# Reading the interface between a minibinder and a DUF4304 protein

The target is a DUF4304 domain-containing protein from Burkholderia, and the sequence here may be a single domain of it.

Target sequence: MKEAEFSTGKVFGQAAKAAGFHGTGVTRFIELTHLWLVINHQKSSYSKLFYVNVGIFYKELLTEGFRESEIKMEFKKGASAWPHVDFRMEGCPSVRGDFQAEVDKCVAERDVQGLEEVLSRAFSRLMEFVEKSGDRKSIRRLVNEKKLAAMVLKEV

Its binding site centres on a strand running from A150 to L153. Around that strand lie the helix residue V143 and loop residues including W82, K146, A149 and K154.

Starting binder, 67 residues long: SRNEPNALLIVRAKPIGPDMREAHFELEEDGKVTIVAFWVGPKEDLPKAIRAFLKALGVKRVEVRHQ

Co-folded model of the target and the binder:
């Protein structure tokens, strides 16, 4: 008997689209006034679990001719440029500290609706964080104060 | 790639708590070293961050220095 497929990537994509992100694969993006915000579904190599990665590309730091297709390639494959800021969703200050535990529980229980709700709530809180604190100065401060675990390129 | 083929990525890691590290990512070319990134995160995530950054830069050599 073929089991009904539970796809974390599909639930991620549905929640991302509902939250206003664009794209059709594991990497989704939204253009804001001064930056591109990117989210990425990363499957674990060892389990059915997954993680959500967040990338920020500041428009003032991008070369001329930058395009949406390059965001997907850069974030996912590390092509010609790395995201200016890269962190895990569970590390976002505005997201509940139990985010990853909630995701893991929904996956273990095959709870499609619960997973979509957890992701939708996290994406909303991420948008709030970026609106309030996503600028270069705020990100530098948060990382220096150890309030955000992230990779930050020098030019930020 | 804007980096030299023989470039070396130097990662200087420092504990900032029992499970947390901070690291400065530096690129060495011809004896000259420049800072390229700053990282803060759980210690078990540092090897993954290094691998991803090496791939993104097209750099094959890395040296990790713990403080």
């Amino acid at each position: 008997m073929k089991e009904a497929e539970f796809s974390t990537g599909k639930v991620f994509g549905q929640a991302a689209k509902a939250a206003g992100f664009h794209g059709t694969g594991v990497t989704r993006f939204i253009e804001l006034t001064h930056l591109w915000l990117v989210i990425n579904h990363q499957k674990s190599s060892y389990s059915k679990l997954f993680y959500v990665n967040v990338g920020i590309f500041y428009k003032e730091l991008l070369t001329e001719g930058f395009r949406e297709s390059e965001i997907k390639m850069e974030f996912k494959k590390g092509a010609s440029a790395w995201p200016h800021v890269d962190f895990r969703m569970e590390g976002c200050p505005s997201v509940r500290g139990d985010f990853q535990a909630e995701v893991d529980k929904c996956v273990a229980e095959r709870d499609v609706q619960g997973l979509e709700e957890v992701l939708s709530r996290a994406f909303s809180r991420l948008m709030e964080f970026v609106e309030k604190s996503g600028d270069r100065k705020s990100i530098r401060r948060l990382v220096n104060e150890k309030k955000l675990a992230a990779m930050v390129l020098k030019e930020v | 790639s804007r980096n030299e083929p023989n470039a070396l990525l130097i990662v200087r890691a420092k504990p900032i708590g029992p499970d947390m590290r901070e690291a400065h990512f530096e690129l060495e070319e011809d004896g000259k070293v420049t800072i390229v990134a700053f990282w803060v995160g759980p210690k078990e995530d540092l090897p993954k961050a290094i691998r991803a950054f090496l791939k993104a830069l097209g750099v094959k050599r890395v040296e990790v220095r713990h403080q």

The binder's third strand pairs with the target through backbone hydrogen bonds, and its helix rests against target W82. All structures and outcomes here come from computation, with no affinity measured. The designs form a ranked series of variants, each made from and compared with the baseline, meaning the best design so far.

## The helix beside target W82

Binder A52 sits in the helix, against target W82. Would A52→M help or hurt the modelled interaction?

Prediction: Neither, really, so alanine stays. The methionine lies against target F75 instead of W82, and trading one nonpolar contact for another may leave little net gain.

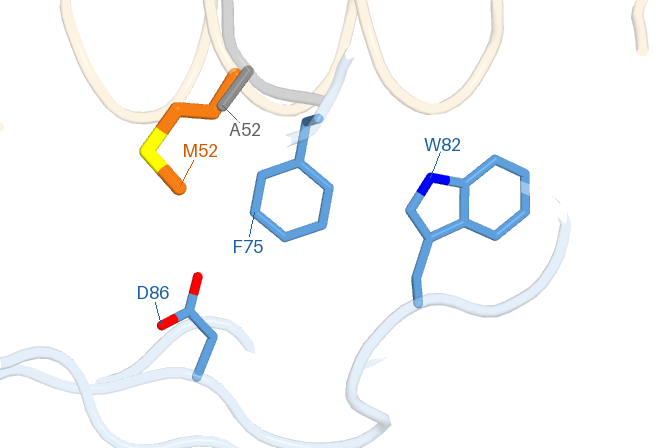
A52→M, with the old side chain in gray, the new one in orange, and target F75, W82 and D86 in blue. Here and below, any dashes link polar atoms that lie close in one sampled model; only those that persist from model to model count as bonds in the text.

One turn along the helix, binder A56 also touches target W82. Is it true that A56→V would leave predicted binding unaffected?

Prediction: No, binding is expected to drop. Valine still meets W82 but gains no new partner. Its branched side chain may be awkward where the helix comes close to the target.

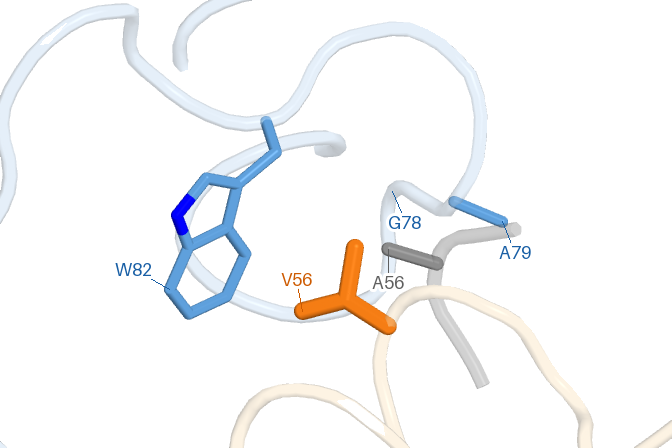
A56→V beside target G78, A79 and W82.

Binder L57, the next helix residue, has no consistent contact with the target. Briefly: what does L57→W do to predicted binding?

Prediction: It improves it greatly, and this design becomes the baseline. The tryptophan rests on target A79. Elsewhere, binder A37 gains contact with target M151, while binder F53 loses contact with target L153. The broad ring probably reaches surface that leucine cannot, and the neighbouring side chains adjust.

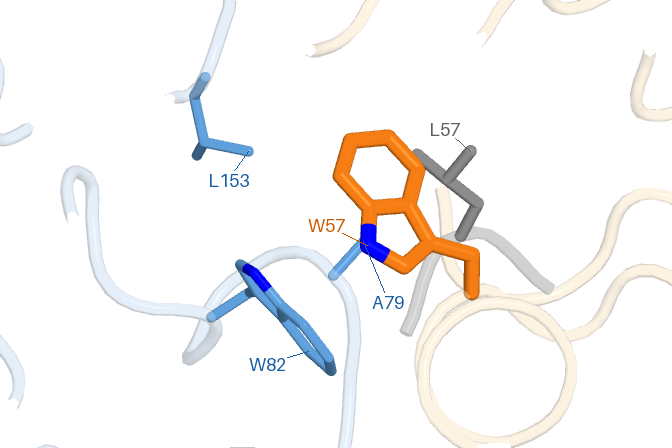
L57→W with target A79, W82 and L153.

## The pairing strand and its neighbours

Binder V40, in the third strand, touches target V143 and shares a backbone hydrogen bond with target A150. Would V40→W help or hurt the modelled interaction?

Prediction: Hurt, badly. The binder can no longer be placed reliably on the target, so there are no new contacts to interpret. Tryptophan's rigid pair of fused rings may be the wrong shape for this spot.

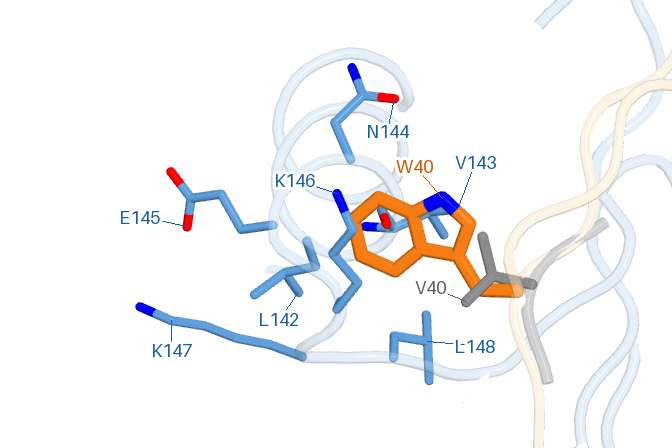
V40→W laid onto the baseline's pose, with target residues L142 through L148.

Binder A37, in the same strand, lies against target M151 and L153, while binder W57 meets target A79. Is it true that A37→S together with W57→M would leave predicted binding unaffected?

Prediction: No, computed binding falls steeply, and no dependable arrangement of the complex emerges. Serine brings a hydroxyl to a nonpolar patch, and methionine gives up the broad ring. Either could be costly, but this design cannot separate them.

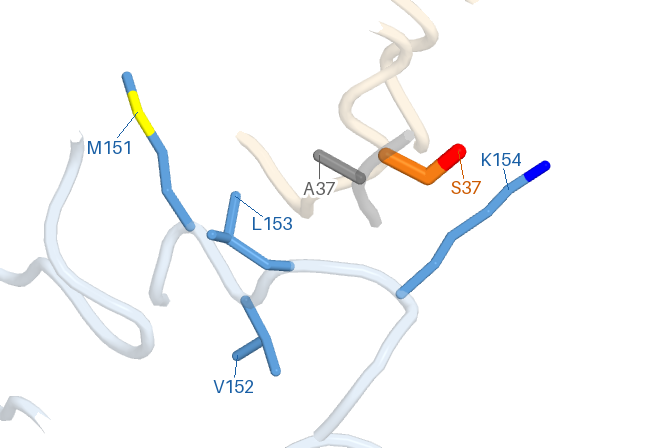
A37→S with target M151, V152, L153 and K154.

The baseline retains binder V40, with its side chain on target V143 and its backbone bonded to target A150. Briefly: V40→T and predicted binding?

Prediction: The edit impairs it severely, leaving the binder's position uncertain. Threonine has nearly the shape of valine, with a hydroxyl replacing a methyl group. That points to polarity as the problem, since a hydroxyl is costly to shield from water unless it finds a hydrogen-bond partner.

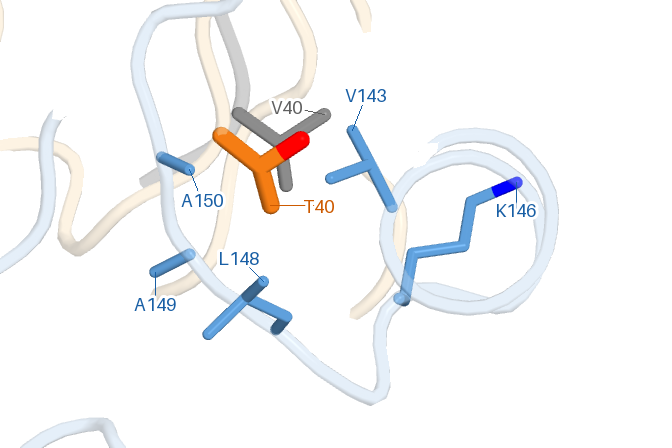
V40→T laid onto the baseline's pose, with target V143, K146, L148, A149 and A150.

## Around the target loops at A79 and K154

Binder R2, in the N-terminal loop, only grazes target A79. Would R2→D help or hurt the modelled interaction?

Prediction: Hurt. Aspartate makes no lasting contact with the target. So faint an original contact explains little, though reversing the charge may make the loop less suited to its surroundings.

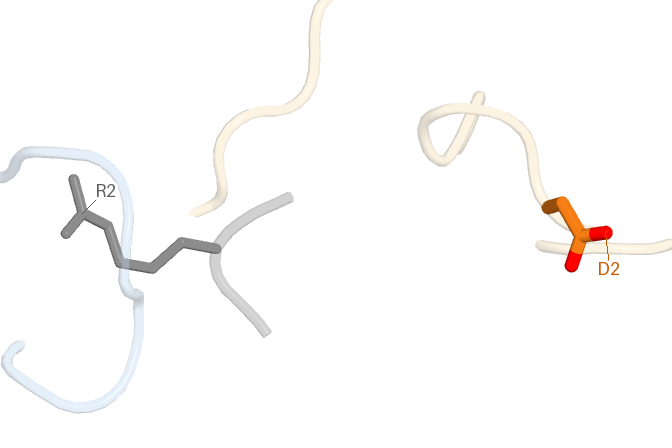
R2→D, with the baseline binder laid onto the new pose and no target residue near enough to draw.

Binder I35, in the third strand, brushes target K154. Binder A56 now nestles against target G78 and W82 and forms a backbone hydrogen bond with target A79. Is it true that I35→E with A56→T would leave predicted binding unaffected?

Prediction: No, binding is expected to weaken. Glutamate only brushes K154, forming no salt bridge despite the opposite charges. Threonine keeps W82 but loses both the G78 contact and the bond to A79. Crowding at position 56 is a plausible cause, although neither edit is tested alone.

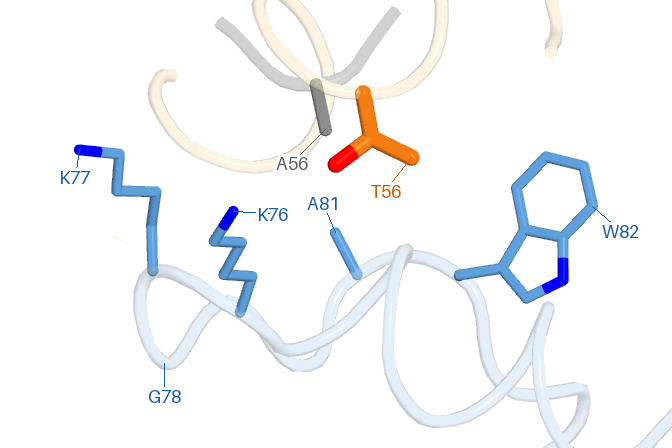
A56→T with target K76, K77, G78, A81 and W82.

Back in the baseline, binder I35 makes only glancing contact with target K154. Briefly: how does I35→R affect predicted binding?

Prediction: It impairs it sharply, and the complex has no trustworthy placement. Arginine may be repelled by the positive K154, or may disturb the strand's own packing. A residue with little target contact is not necessarily free to change.

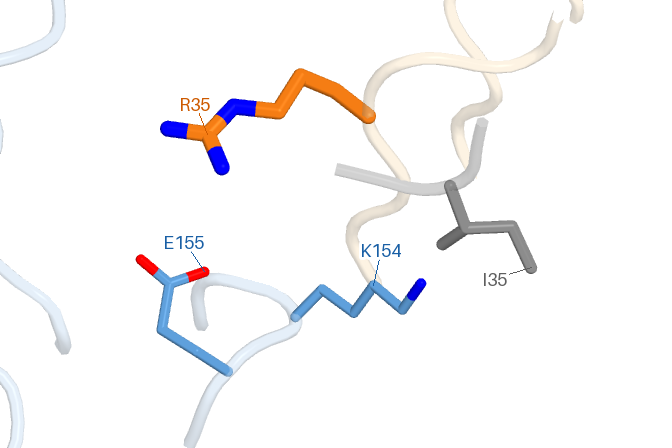
I35→R laid onto the baseline's pose, near target K154 and E155.

Binder A56 still touches target G78 and W82, with its backbone bonded to target A79. Would A56→Q help or hurt the modelled interaction?

Prediction: Hurt, by a wide margin. Of those partners, glutamine keeps only W82. Taken with the valine and threonine designs, this suggests that larger side chains keep the helix from settling close to the target loop.

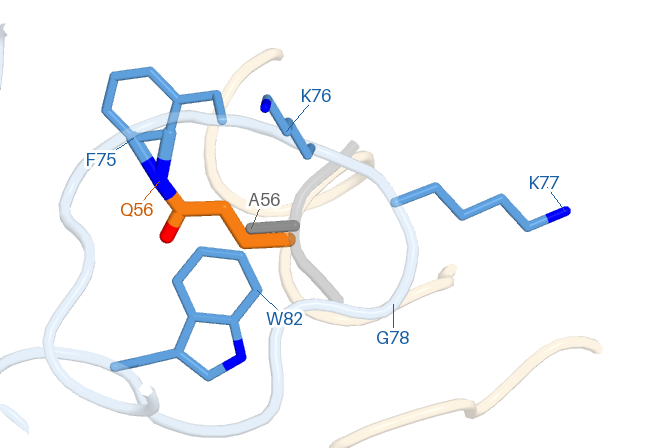
A56→Q with target F75, K76, K77, G78 and W82.

In the third strand, binder V36 forms a backbone hydrogen bond with target K154. Binder F38 forms one with target V152 and also leans on K154. Is it true that V36→K with F38→S would leave predicted binding unaffected?

Prediction: No, modelled binding drops heavily, and the binder finds no reliable position. Lysine and serine can both make backbone bonds, but they favor a strand less than the residues they replace and remove nonpolar bulk. The pair may therefore undermine the strand, though each edit's share is unknown.

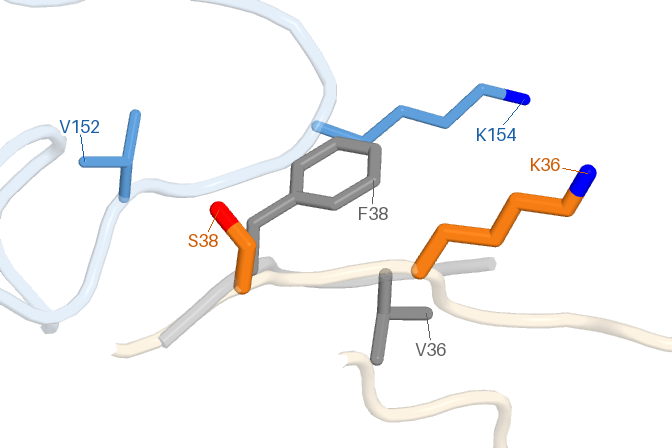
V36→K and F38→S laid onto the baseline's pose, with target V152 and K154.

Binder R2 remains in light contact with target A79. Briefly: R2→M and predicted binding?

Prediction: The edit impairs it. Methionine, like aspartate, holds no stable target contact. Since a neutral and an acidic replacement both fare worse, arginine's positive charge may be useful here.

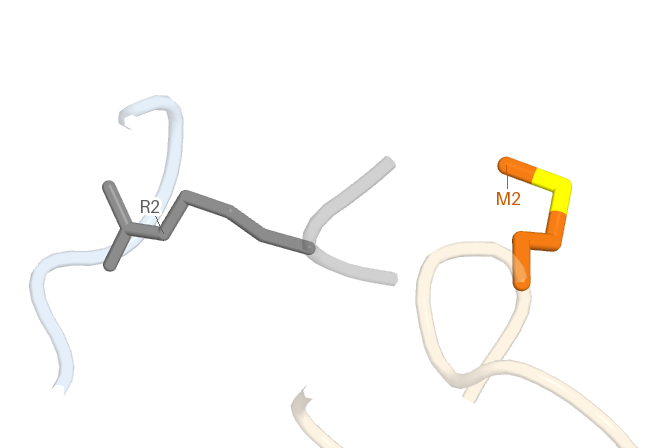
R2→M, with the baseline binder laid onto the new pose and no target residue within drawing range.

## The helix and the N-terminal loop

Binder K48, in the helix, has no regular partner in the baseline, though in the starting design it lies near the like-charged target R88. Binder A56 contacts target G78, A79 and W82. Would K48→E with A56→G help or hurt the modelled interaction?

Prediction: Help, and both edits join W57 in the baseline. Glutamate forms a hydrogen bond with target Q42. Glycine only skims W82, without alanine's other contacts, and binder A52 also loses its contact with W82. The new bond and a charge better suited to R88 may outweigh those losses, or glycine may ease a tight fit. Neither edit can be credited alone.

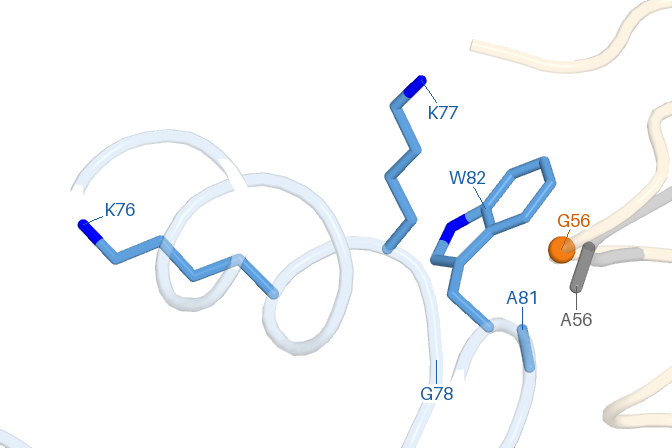
A56→G with target K76, K77, G78, A81 and W82.

Binder E4, in the N-terminal loop, makes no persistent contact with the target. Is it true that E4→Y would leave predicted binding unaffected?

Prediction: No, binding is expected to rise, and Y4 is carried forward. Tyrosine has no persistent target contact either, so the contacts do not explain the gain.

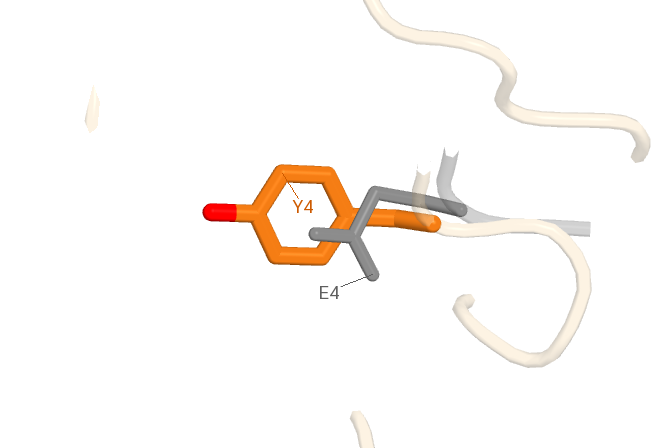
E4→Y, with no target residue close enough to be drawn.

## Along the pairing strand

In this baseline, binder I35 rests against target K154. Briefly: what does I35→P do to predicted binding?

Prediction: Essentially nothing, so isoleucine stays. Proline keeps the K154 contact, while the side chain of binder F38 trades target K154 for V143. Proline often disrupts strands, but an uncharged, nonpolar surface may be all this position needs.

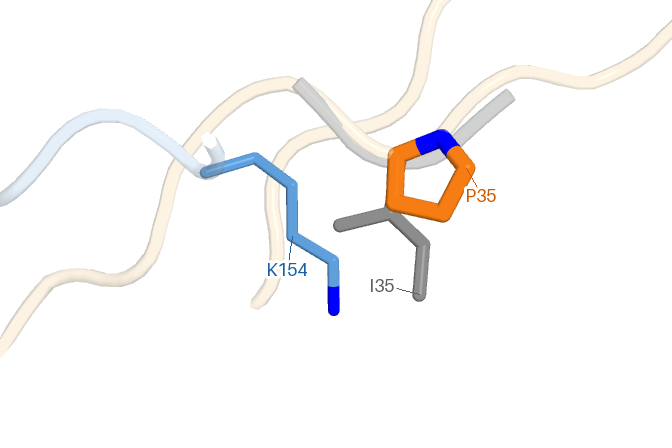
I35→P beside target K154.

Binder V40 now lies against target V143, K146 and A149 and keeps its backbone bond to target A150. Would V40→R help or hurt the modelled interaction?

Prediction: Hurt, a great deal. Arginine keeps V143, K146 and the A150 bond, and adds hydrogen bonds to the backbone of target V143 and N144. However, the A149 contact goes and the binder shifts: its R2 comes against target W82, and its E22 loses a salt bridge with target K146. The added bonds apparently cannot repay the cost of putting a positive charge at a nonpolar contact beside a lysine.

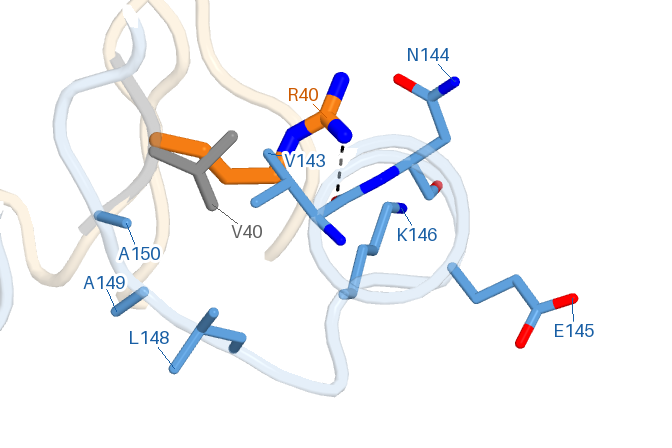
V40→R with target residues including V143, N144, K146 and A150.

The baseline again offers binder V40, touching target V143, K146 and A149 and bonded to target A150. Is it true that V40→Y would leave predicted binding unaffected?

Prediction: Yes, essentially unaffected, and valine stays. Tyrosine keeps K146, A149 and the backbone bond, and meets target L148 in place of V143. Size alone therefore cannot explain the results here. A single ring may supply nonpolar contact while holding its hydroxyl clear.

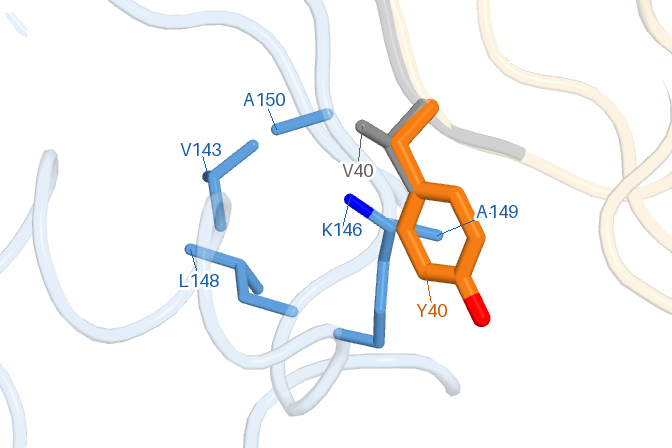
V40→Y with target V143, K146, L148, A149 and A150.

## The whole interface

The best design carries E4→Y, K48→E, A56→G and L57→W. It ranks far above the start, and its interface is predicted with confidence.

Final sequence: SRNYPNALLIVRAKPIGPDMREAHFELEEDGKVTIVAFWVGPKEDLPEAIRAFLKGWGVKRVEVRHQ

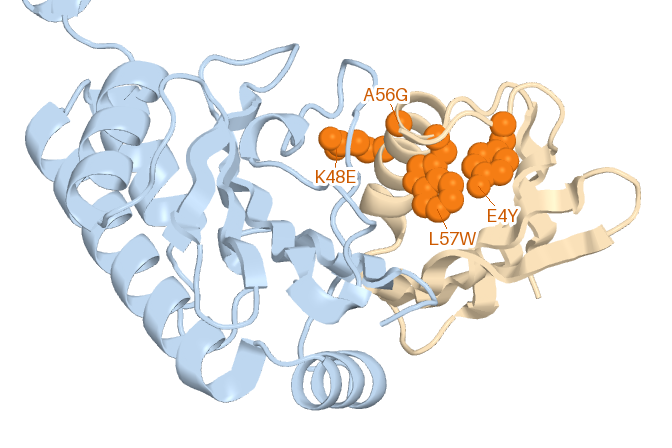
The final complex, with the target in pale blue, the binder in pale orange, and the side chains that differ from the start as orange spheres.

The predictions favor a binder strand whose V36, F38 and V40 pair through the backbone with target K154, V152 and A150. Nonpolar side chains cover the adjoining surface: binder F25, A37, W39 and F53 meet target M151, A37 and W57 meet target L153, and F53 and W57 meet target W82. Tryptophan at position 57 gives the largest predicted gain from a single edit.

Around that centre, the favored design has polar partners. Binder R2 and E22 form salt bridges with target E155 and K146 respectively, and binder E48 hydrogen-bonds to target Q42. Binder Y4 is also favored, for reasons the contacts leave open.

The predictions prefer a very small residue at binder position 56, either alanine or, alongside E48, glycine. They accept valine or tyrosine at 40 and isoleucine or proline at 35. They disfavor larger side chains at 56, threonine, arginine or tryptophan at 40, arginine at 35, and replacing R2 with aspartate or methionine. Polar replacements at 36 to 38 also look risky, although that evidence comes only from paired edits.